# A nanobody against YcgZ from Mixta

The starting design was a 124-residue nanobody modelled against a largely helical surface of YcgZ, a putative two-component-system connector protein from Mixta.

Target sequence: MMQQQRWTPEAGCKPVQPYAMADSTIPTRQETLGQVVEDILRAGQSVNRKAICSRLLVKLDGAAGTEMETHYHGLLALVLGRE

Starting nanobody: QVQLVESGGSLVQPGGSLRLSCAASGRSLRQYSVGWFRQAPGKEREFVAAILVYFGITNYADSAKGRFTLSRDNTKNTVYLQMNSLKPDDTAVYYCAAGDPTGTSPDESNYDYWGQGTQVTVSS

Predicted complex (target, then binder):
Amino acid sequence: MMQQQRWTPEAGCKPVQPYAMADSTIPTRQETLGQVVEDILRAGQSVNRKAICSRLLVKLDGAAGTEMETHYHGLLALVLGRE
Amino acid sequence: QVQLVESGGSLVQPGGSLRLSCAASGRSLRQYSVGWFRQAPGKEREFVAAILVYFGITNYADSAKGRFTLSRDNTKNTVYLQMNSLKPDDTAVYYCAAGDPTGTSPDESNYDYWGQGTQVTVSS
Repeated sequence: MMQQQRWTPEAGCKPVQPYAMADSTIPTRQETLGQVVEDILRAGQSVNRKAICSRLLVKLDGAAGTEMETHYHGLLALVLGRE
Repeated sequence: QVQLVESGGSLVQPGGSLRLSCAASGRSLRQYSVGWFRQAPGKEREFVAAILVYFGITNYADSAKGRFTLSRDNTKNTVYLQMNSLKPDDTAVYYCAAGDPTGTSPDESNYDYWGQGTQVTVSS
């Protein structure tokens, strides 16, 4: 199955409706770590265990009581070598 | 971006107990390790204990083991240091500090934010 385009320009492609991002899927560990690393780099900071851990902890505070909490917790344990 | 305020320091007799508090504002202490350090007059500041707040993992200096206990209250954004069996050698200004969330380091350089200190005096 070919990949679907999510941000399709209006021209030539009529989305059935604006794709609702409400269909949340837990990201893979790679997707979340990739986003974290990108955010660190965009902030002009060095990529290291401290920076990754700090960002995961902020995400954890914002994810309390959701399915994302378990996801971020697992990544934090991985980064700290406590899996 | 996080401000720390210590409290609970007092004059106490040898063998007594005190509980120090490290209350934070600005950000959750769950995002940090929190360390306690102390400095007696004329001495270098020394590590007492640290907690990795999210996991509750602790590390105690030898001088603190068995007498001091760290705890946390996330609803108050506060870390506590319960000090029992106090001795005159425990007399110092006690500082809390927040820093590197990757562990419970005894090294001051891993802590970025510091409180102003609270005086503990143990004398008869």

Residues are numbered sequentially along each chain, not by an antibody scheme. All structures and outcomes here were predicted by computer, and none was tested experimentally.

All three binding loops reached the target. In CDR1, R30 formed a salt bridge and Q31 a hydrogen bond with the target's D61. In CDR2, Y54 lay against the target's L57, L60, H73 and L76, while F55 covered its L76 and L80 and I57 touched its R82. In CDR3, P101 and T102 rested around the target's C53, and D100 and D112 met its K50.

Each round altered the parent sequence, meaning the best design so far, and was compared with it. All substitutions were in the nanobody.

## The CDR1 edge and the central contacts

Round 1 made R27V in CDR1, and predicted affinity was essentially unchanged. The arginine had only grazed the target's V58, and valine found no lasting contact, although the binder's S28 gained a hydrogen bond to the target's D61. Position 27 seemed to contribute little, and the parent sequence was kept.

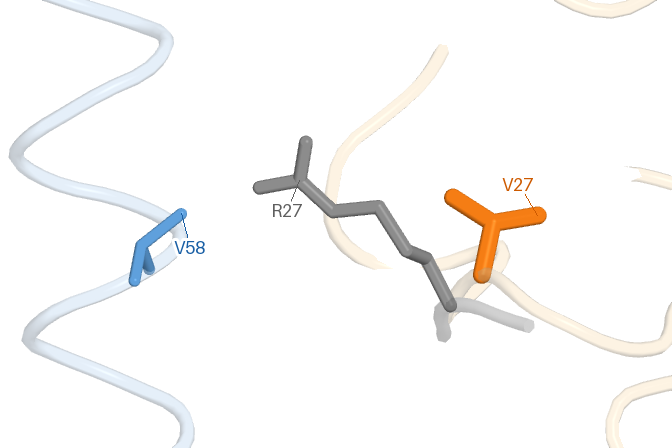
R27V beside the target's V58, with the old side chain in gray, the new one in orange and target residues in blue. Throughout, dashed lines are the polar contacts of just the one model drawn; some don't hold up in repeat predictions, and the text doesn't count them.

Round 2 combined Y54N in CDR2 with P101I in CDR3 and came out far behind in the prediction. The tyrosine had lain among three target leucines and hydrogen-bonded to H73, while the proline had rested on the target's C53 and L57. Without them, the nanobody could not be placed reliably. Either change could have been responsible, and neither was kept.

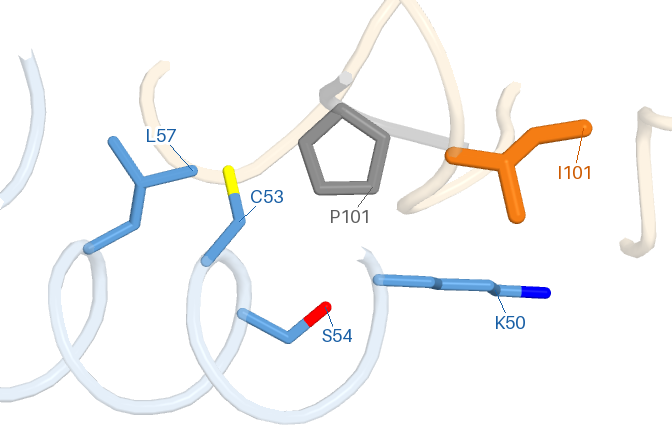
P101I laid onto the earlier design's pose, near the target's K50, C53, S54 and L57.

In round 3, R30A was computed to be strongly unfavorable. Alanine could not replace the salt bridge to the target's D61 and merely brushed its L57. The binder's Q31 also lost its hydrogen bond to D61, suggesting that the arginine helped hold this whole edge in place. R30 stayed.

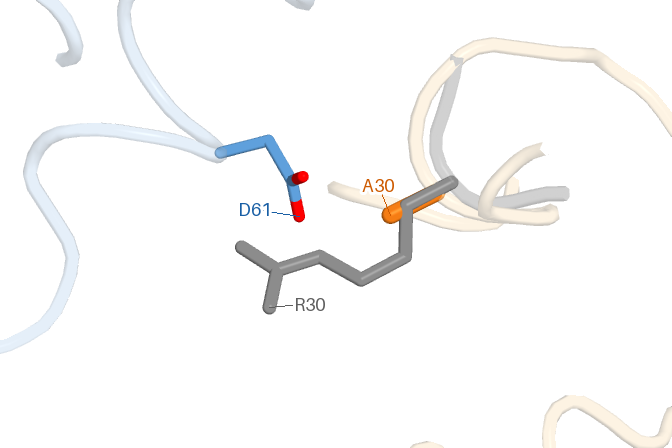
R30A beside the target's D61.

With D100E in round 4, predicted affinity fell sharply. Aspartate had sat against the target's K50, whereas the glutamate variant had no dependable pose. The charge was unchanged, so the extra methylene probably disturbed the local fit or the shape of CDR3. The substitution was dropped.

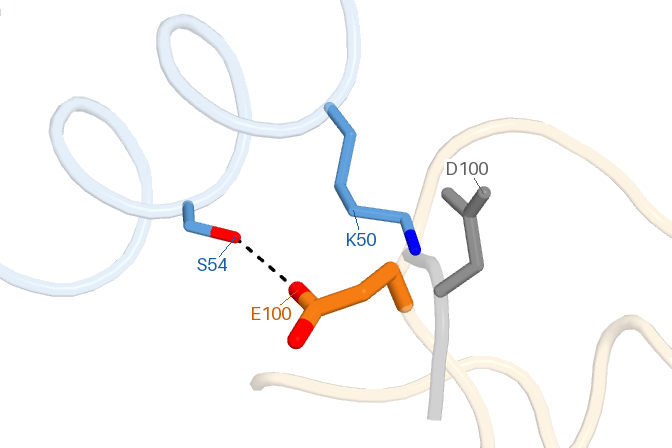
D100E near the target's K50 and S54.

## CDR2 and the target's L80 and R82

Round 5 introduced F55Y, which was inferior by the score. Tyrosine kept phenylalanine's contacts with the target's L76 and L80 and also reached its R82. The contacts did not explain the decline, and the parent sequence stood.

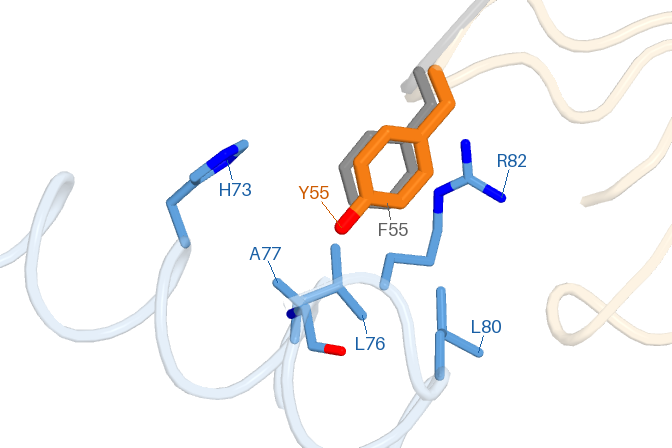
F55Y among the target's H73, L76, L80 and R82.

L52V, in round 6, came out behind in the prediction. Leucine had just reached the target's L80, and the shorter valine made no consistent contact. Even that marginal nonpolar contact may have been useful, and valine was not adopted.

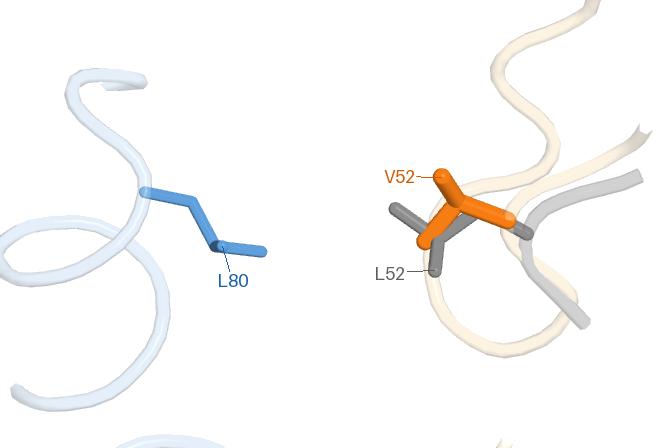
L52V beside the target's L80.

Round 7 tried F55L, and predicted affinity fell. Where the ring had rested on the target's L76 and L80, leucine only skimmed H73, L80 and R82. It apparently gave up packing without supplying anything in exchange, and was discarded.

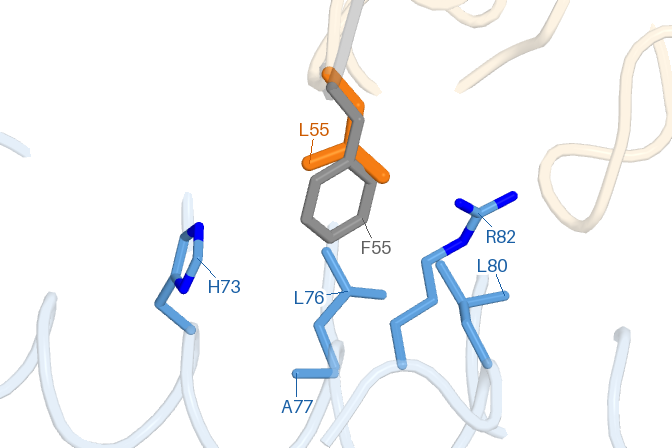
F55L among the target's H73, L76, L80 and R82.

In round 8, F55D was computed to be favorable. Aspartate gave up the ring's nonpolar contacts and formed a salt bridge with the target's R82. The binder's I57 drew back from that arginine, while its Y54 gained contact with the target's L80. Charge pairing seemed to suit position 55 better than hydrophobic bulk, perhaps because the neighboring tyrosine could cover the leucines. F55D entered the parent sequence.

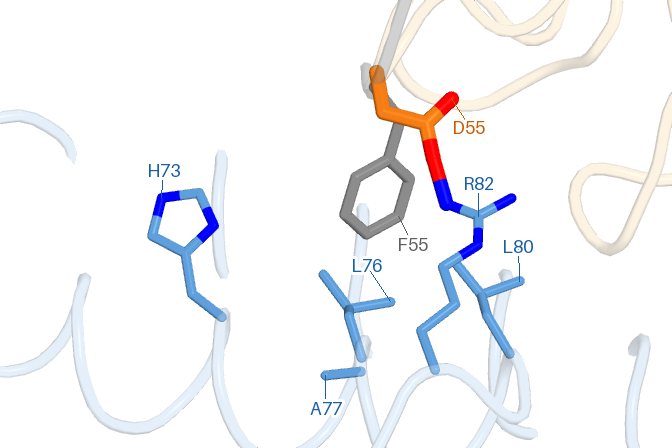
F55D among the target's H73, L76, L80 and R82.

## The flanking loops and the leucine patch

Round 9 paired S28H in CDR1 with P101S in CDR3 and was far inferior by the score. S28 had lightly touched the target's D61, and P101 had lain on its C53 and L57. The variant had no reliable placement and was rejected. Losing proline's rigid, nonpolar ring was a plausible cause, but its effect could not be separated from that of the histidine.

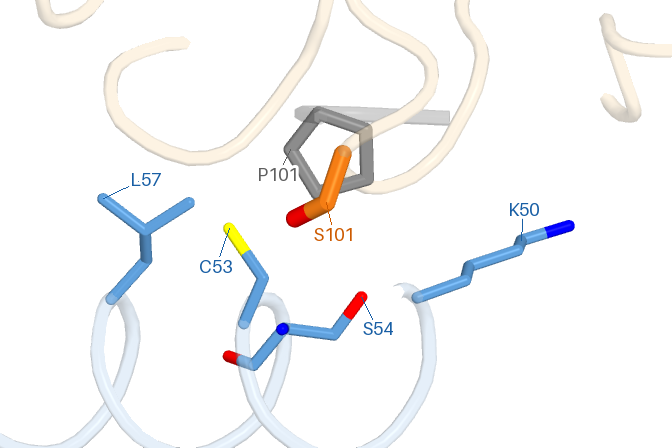
P101S laid onto the earlier design's pose, near the target's K50, C53, S54 and L57.

Predicted affinity rose with L52M in round 10. Leucine had made only glancing contact with the target's L80 and R82, whereas methionine settled against L80. Together with the valine result, this suggested that position 52 needed a nonpolar side chain with enough reach. L52M was carried forward.

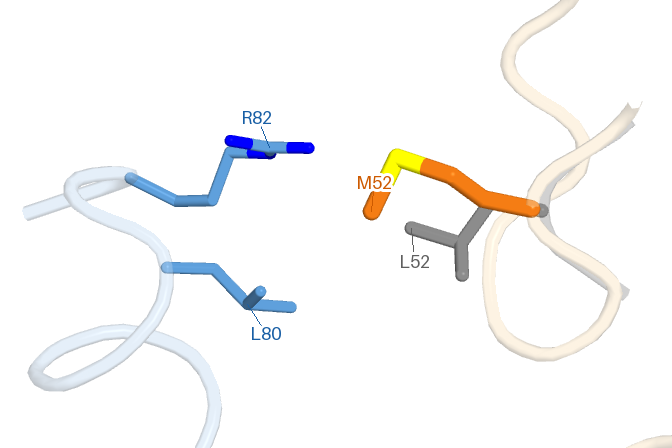
L52M beside the target's L80 and R82.

Round 11 made Y54V, which came out far behind in the prediction. By now the tyrosine touched the target's L57, L60, L76 and L80 and hydrogen-bonded to its H73. With valine, the pose became uncertain. A small hydrophobic group presumably could neither span the patch nor satisfy the histidine, so Y54 remained.

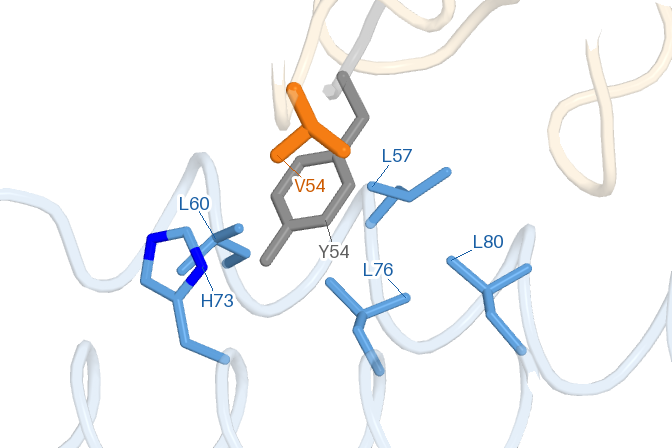
Y54V facing the target's L57, L60, H73, L76 and L80.

Y54N, made alone in round 12, was computed to be highly unfavorable. Again no trustworthy pose emerged. Asparagine can form hydrogen bonds but lacks the broad ring that had covered the target's leucines, so polarity alone seemed insufficient. The parent sequence was retained.

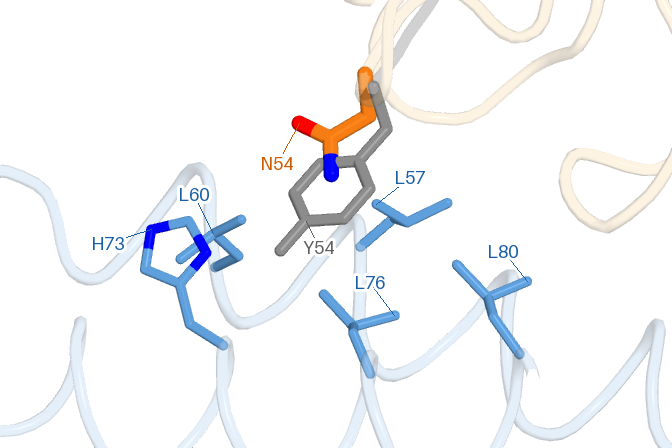
Y54N laid onto the earlier design's pose, facing the target's L57, L60, H73, L76 and L80.

In round 13, D55Y made predicted affinity fall steeply. Tyrosine lay against the target's L76, L80 and R82, but the salt bridge was gone. The binder's Y54 also lost the target's L80, R30 lost L60, and Q31 lost its hydrogen bond to D61. The bulky ring may have shifted the nanobody enough to loosen CDR1, and aspartate was kept.

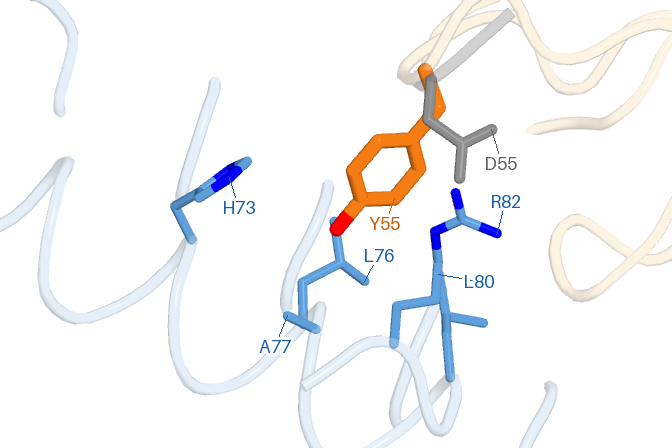
D55Y among the target's H73, L76, L80 and R82.

Round 14 combined Y54W and I57T and was inferior by the score. Tryptophan kept much of the tyrosine's packing but lost the target's L60 and the hydrogen bond to H73. Threonine hydrogen-bonded to the target's R82, which isoleucine had only grazed, and the binder's M52 moved from L80 to R82. The binder's S28 and T102 gained contacts with the target's D61 and K50, respectively. The gains apparently did not offset the losses, though neither substitution could be judged separately. Both were dropped.

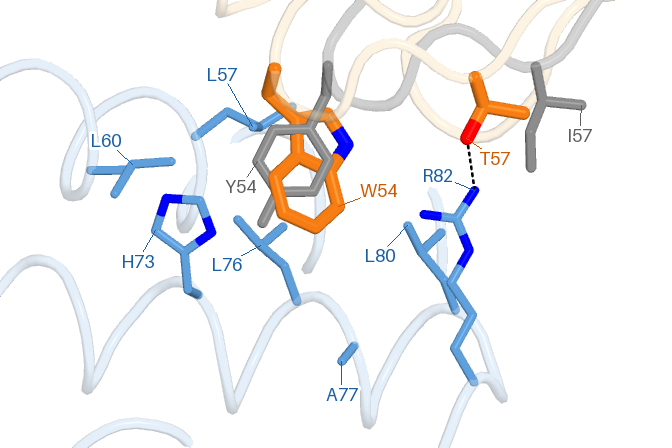
Y54W and I57T with the target's L57, L60, H73, L76, L80 and R82.

## CDR3 and its neighboring loops

Round 15 introduced D100S, which came out well behind in the prediction. Serine still touched the target's K50, so the contacts alone did not account for so large a loss. Considered alongside D100E, the result suggested that this position needed both a negative charge and aspartate's short length. D100 stayed.

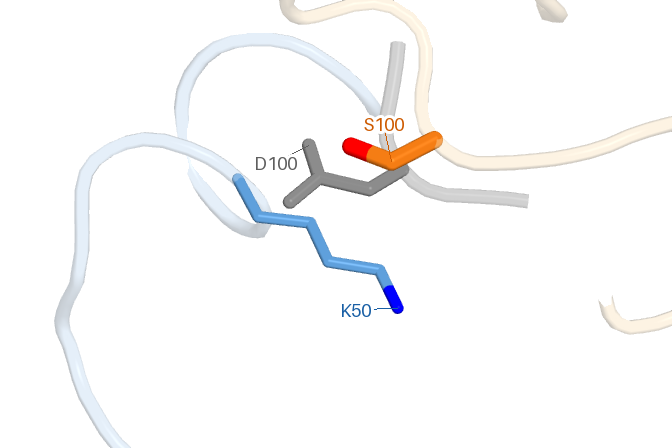
D100S beside the target's K50.

D55Y and G103P together, in round 16, were computed to be very unfavorable. Tyrosine traded the salt bridge with the target's R82 for packing on H73, L76 and L80 and a hydrogen bond to H73. Position 103 had no stable target contact as either glycine or proline. The binder's I57 regained the target's R82, but R30 lost L60 and Q31 lost both L57 and its bond to D61. D55Y alone had already been costly, so proline's share was unclear. Neither was kept.

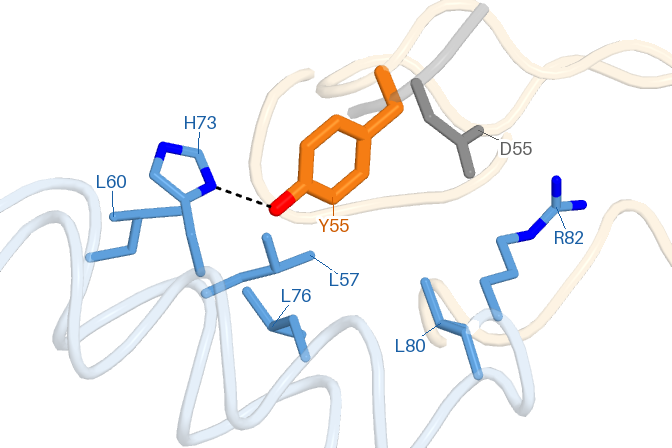
D55Y among the target's L57, L60, H73, L76, L80 and R82.

## CDR1 and CDR2 around the rim

Round 17 made Y32F and S33T in CDR1, and the pair came out ahead in the prediction. Neither position held a persistent target contact before or after, so direct contacts offered no explanation. Removing a hydroxyl and adding a branching methyl group may have steadied the loops, but neither change was tested alone. Both joined the parent sequence.

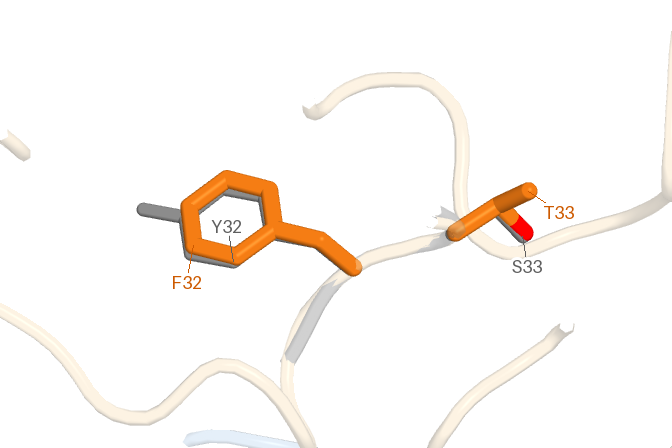
Y32F and S33T, with no target residue close enough to be drawn.

Round 18 applied D55Y to this new parent sequence, and predicted affinity fell. The ring again lay on the target's L76, L80 and R82 at the expense of the salt bridge. The binder's M52 and Y54 both lost the target's L80, and R30 lost L60. Tyrosine seemed to compete with its neighbors for the same surface, and D55 was retained.

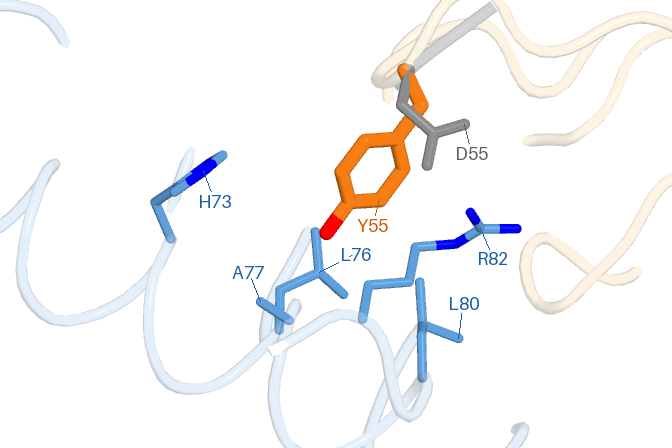
D55Y near the target's H73, L76, L80 and R82.

S28Y, in round 19, finished about level in the prediction. Tyrosine rested against the target's D61, which serine had only brushed. Added contact at this edge brought no clear benefit, and the parent sequence was left as it was.

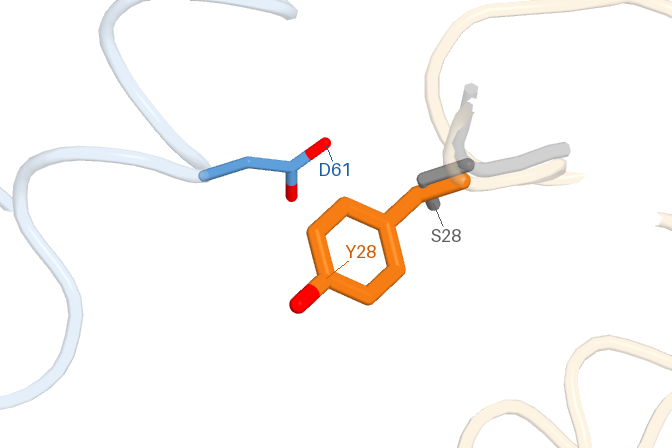
S28Y beside the target's D61.

## The final design and what the target favors

The best design was the one from round 17, carrying Y32F, S33T, L52M and F55D. It was far superior to the start by the score, and its interface was predicted with confidence.

Final nanobody: QVQLVESGGSLVQPGGSLRLSCAASGRSLRQFTVGWFRQAPGKEREFVAAIMVYDGITNYADSAKGRFTLSRDNTKNTVYLQMNSLKPDDTAVYYCAAGDPTGTSPDESNYDYWGQGTQVTVSS

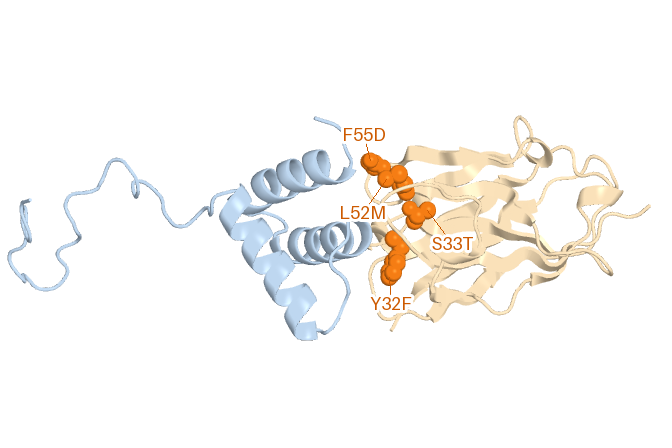
The whole final complex, with the target in pale blue, the nanobody in pale orange and the side chains that differ from the start as orange spheres.

The predictions favor a nonpolar center bordered by charge pairs. At the center, the binder's position 54 is best served by tyrosine, which spans the target's L57, L60, L76 and L80 and hydrogen-bonds to H73. Position 52 favors methionine, long enough to reach the target's L80. The binder's P101 and T102 cover the area around the target's C53, although neither was tested alone.

Around the edge, the predictions favor R30 and Q31 against the target's D61, aspartate at 55 against its R82, and D100 with D112 at its K50. They also favor F32 and T33 as a pair, away from direct contact, while the single changes at 27 and 28 made little difference.

The changes to avoid are a small side chain at 54, a shorter one at 52, loss of the arginine at 30, a bulky uncharged residue at 55, and even conservative replacement of D100. In these models, additional contacts mattered less than placing the right chemistry opposite each part of the target.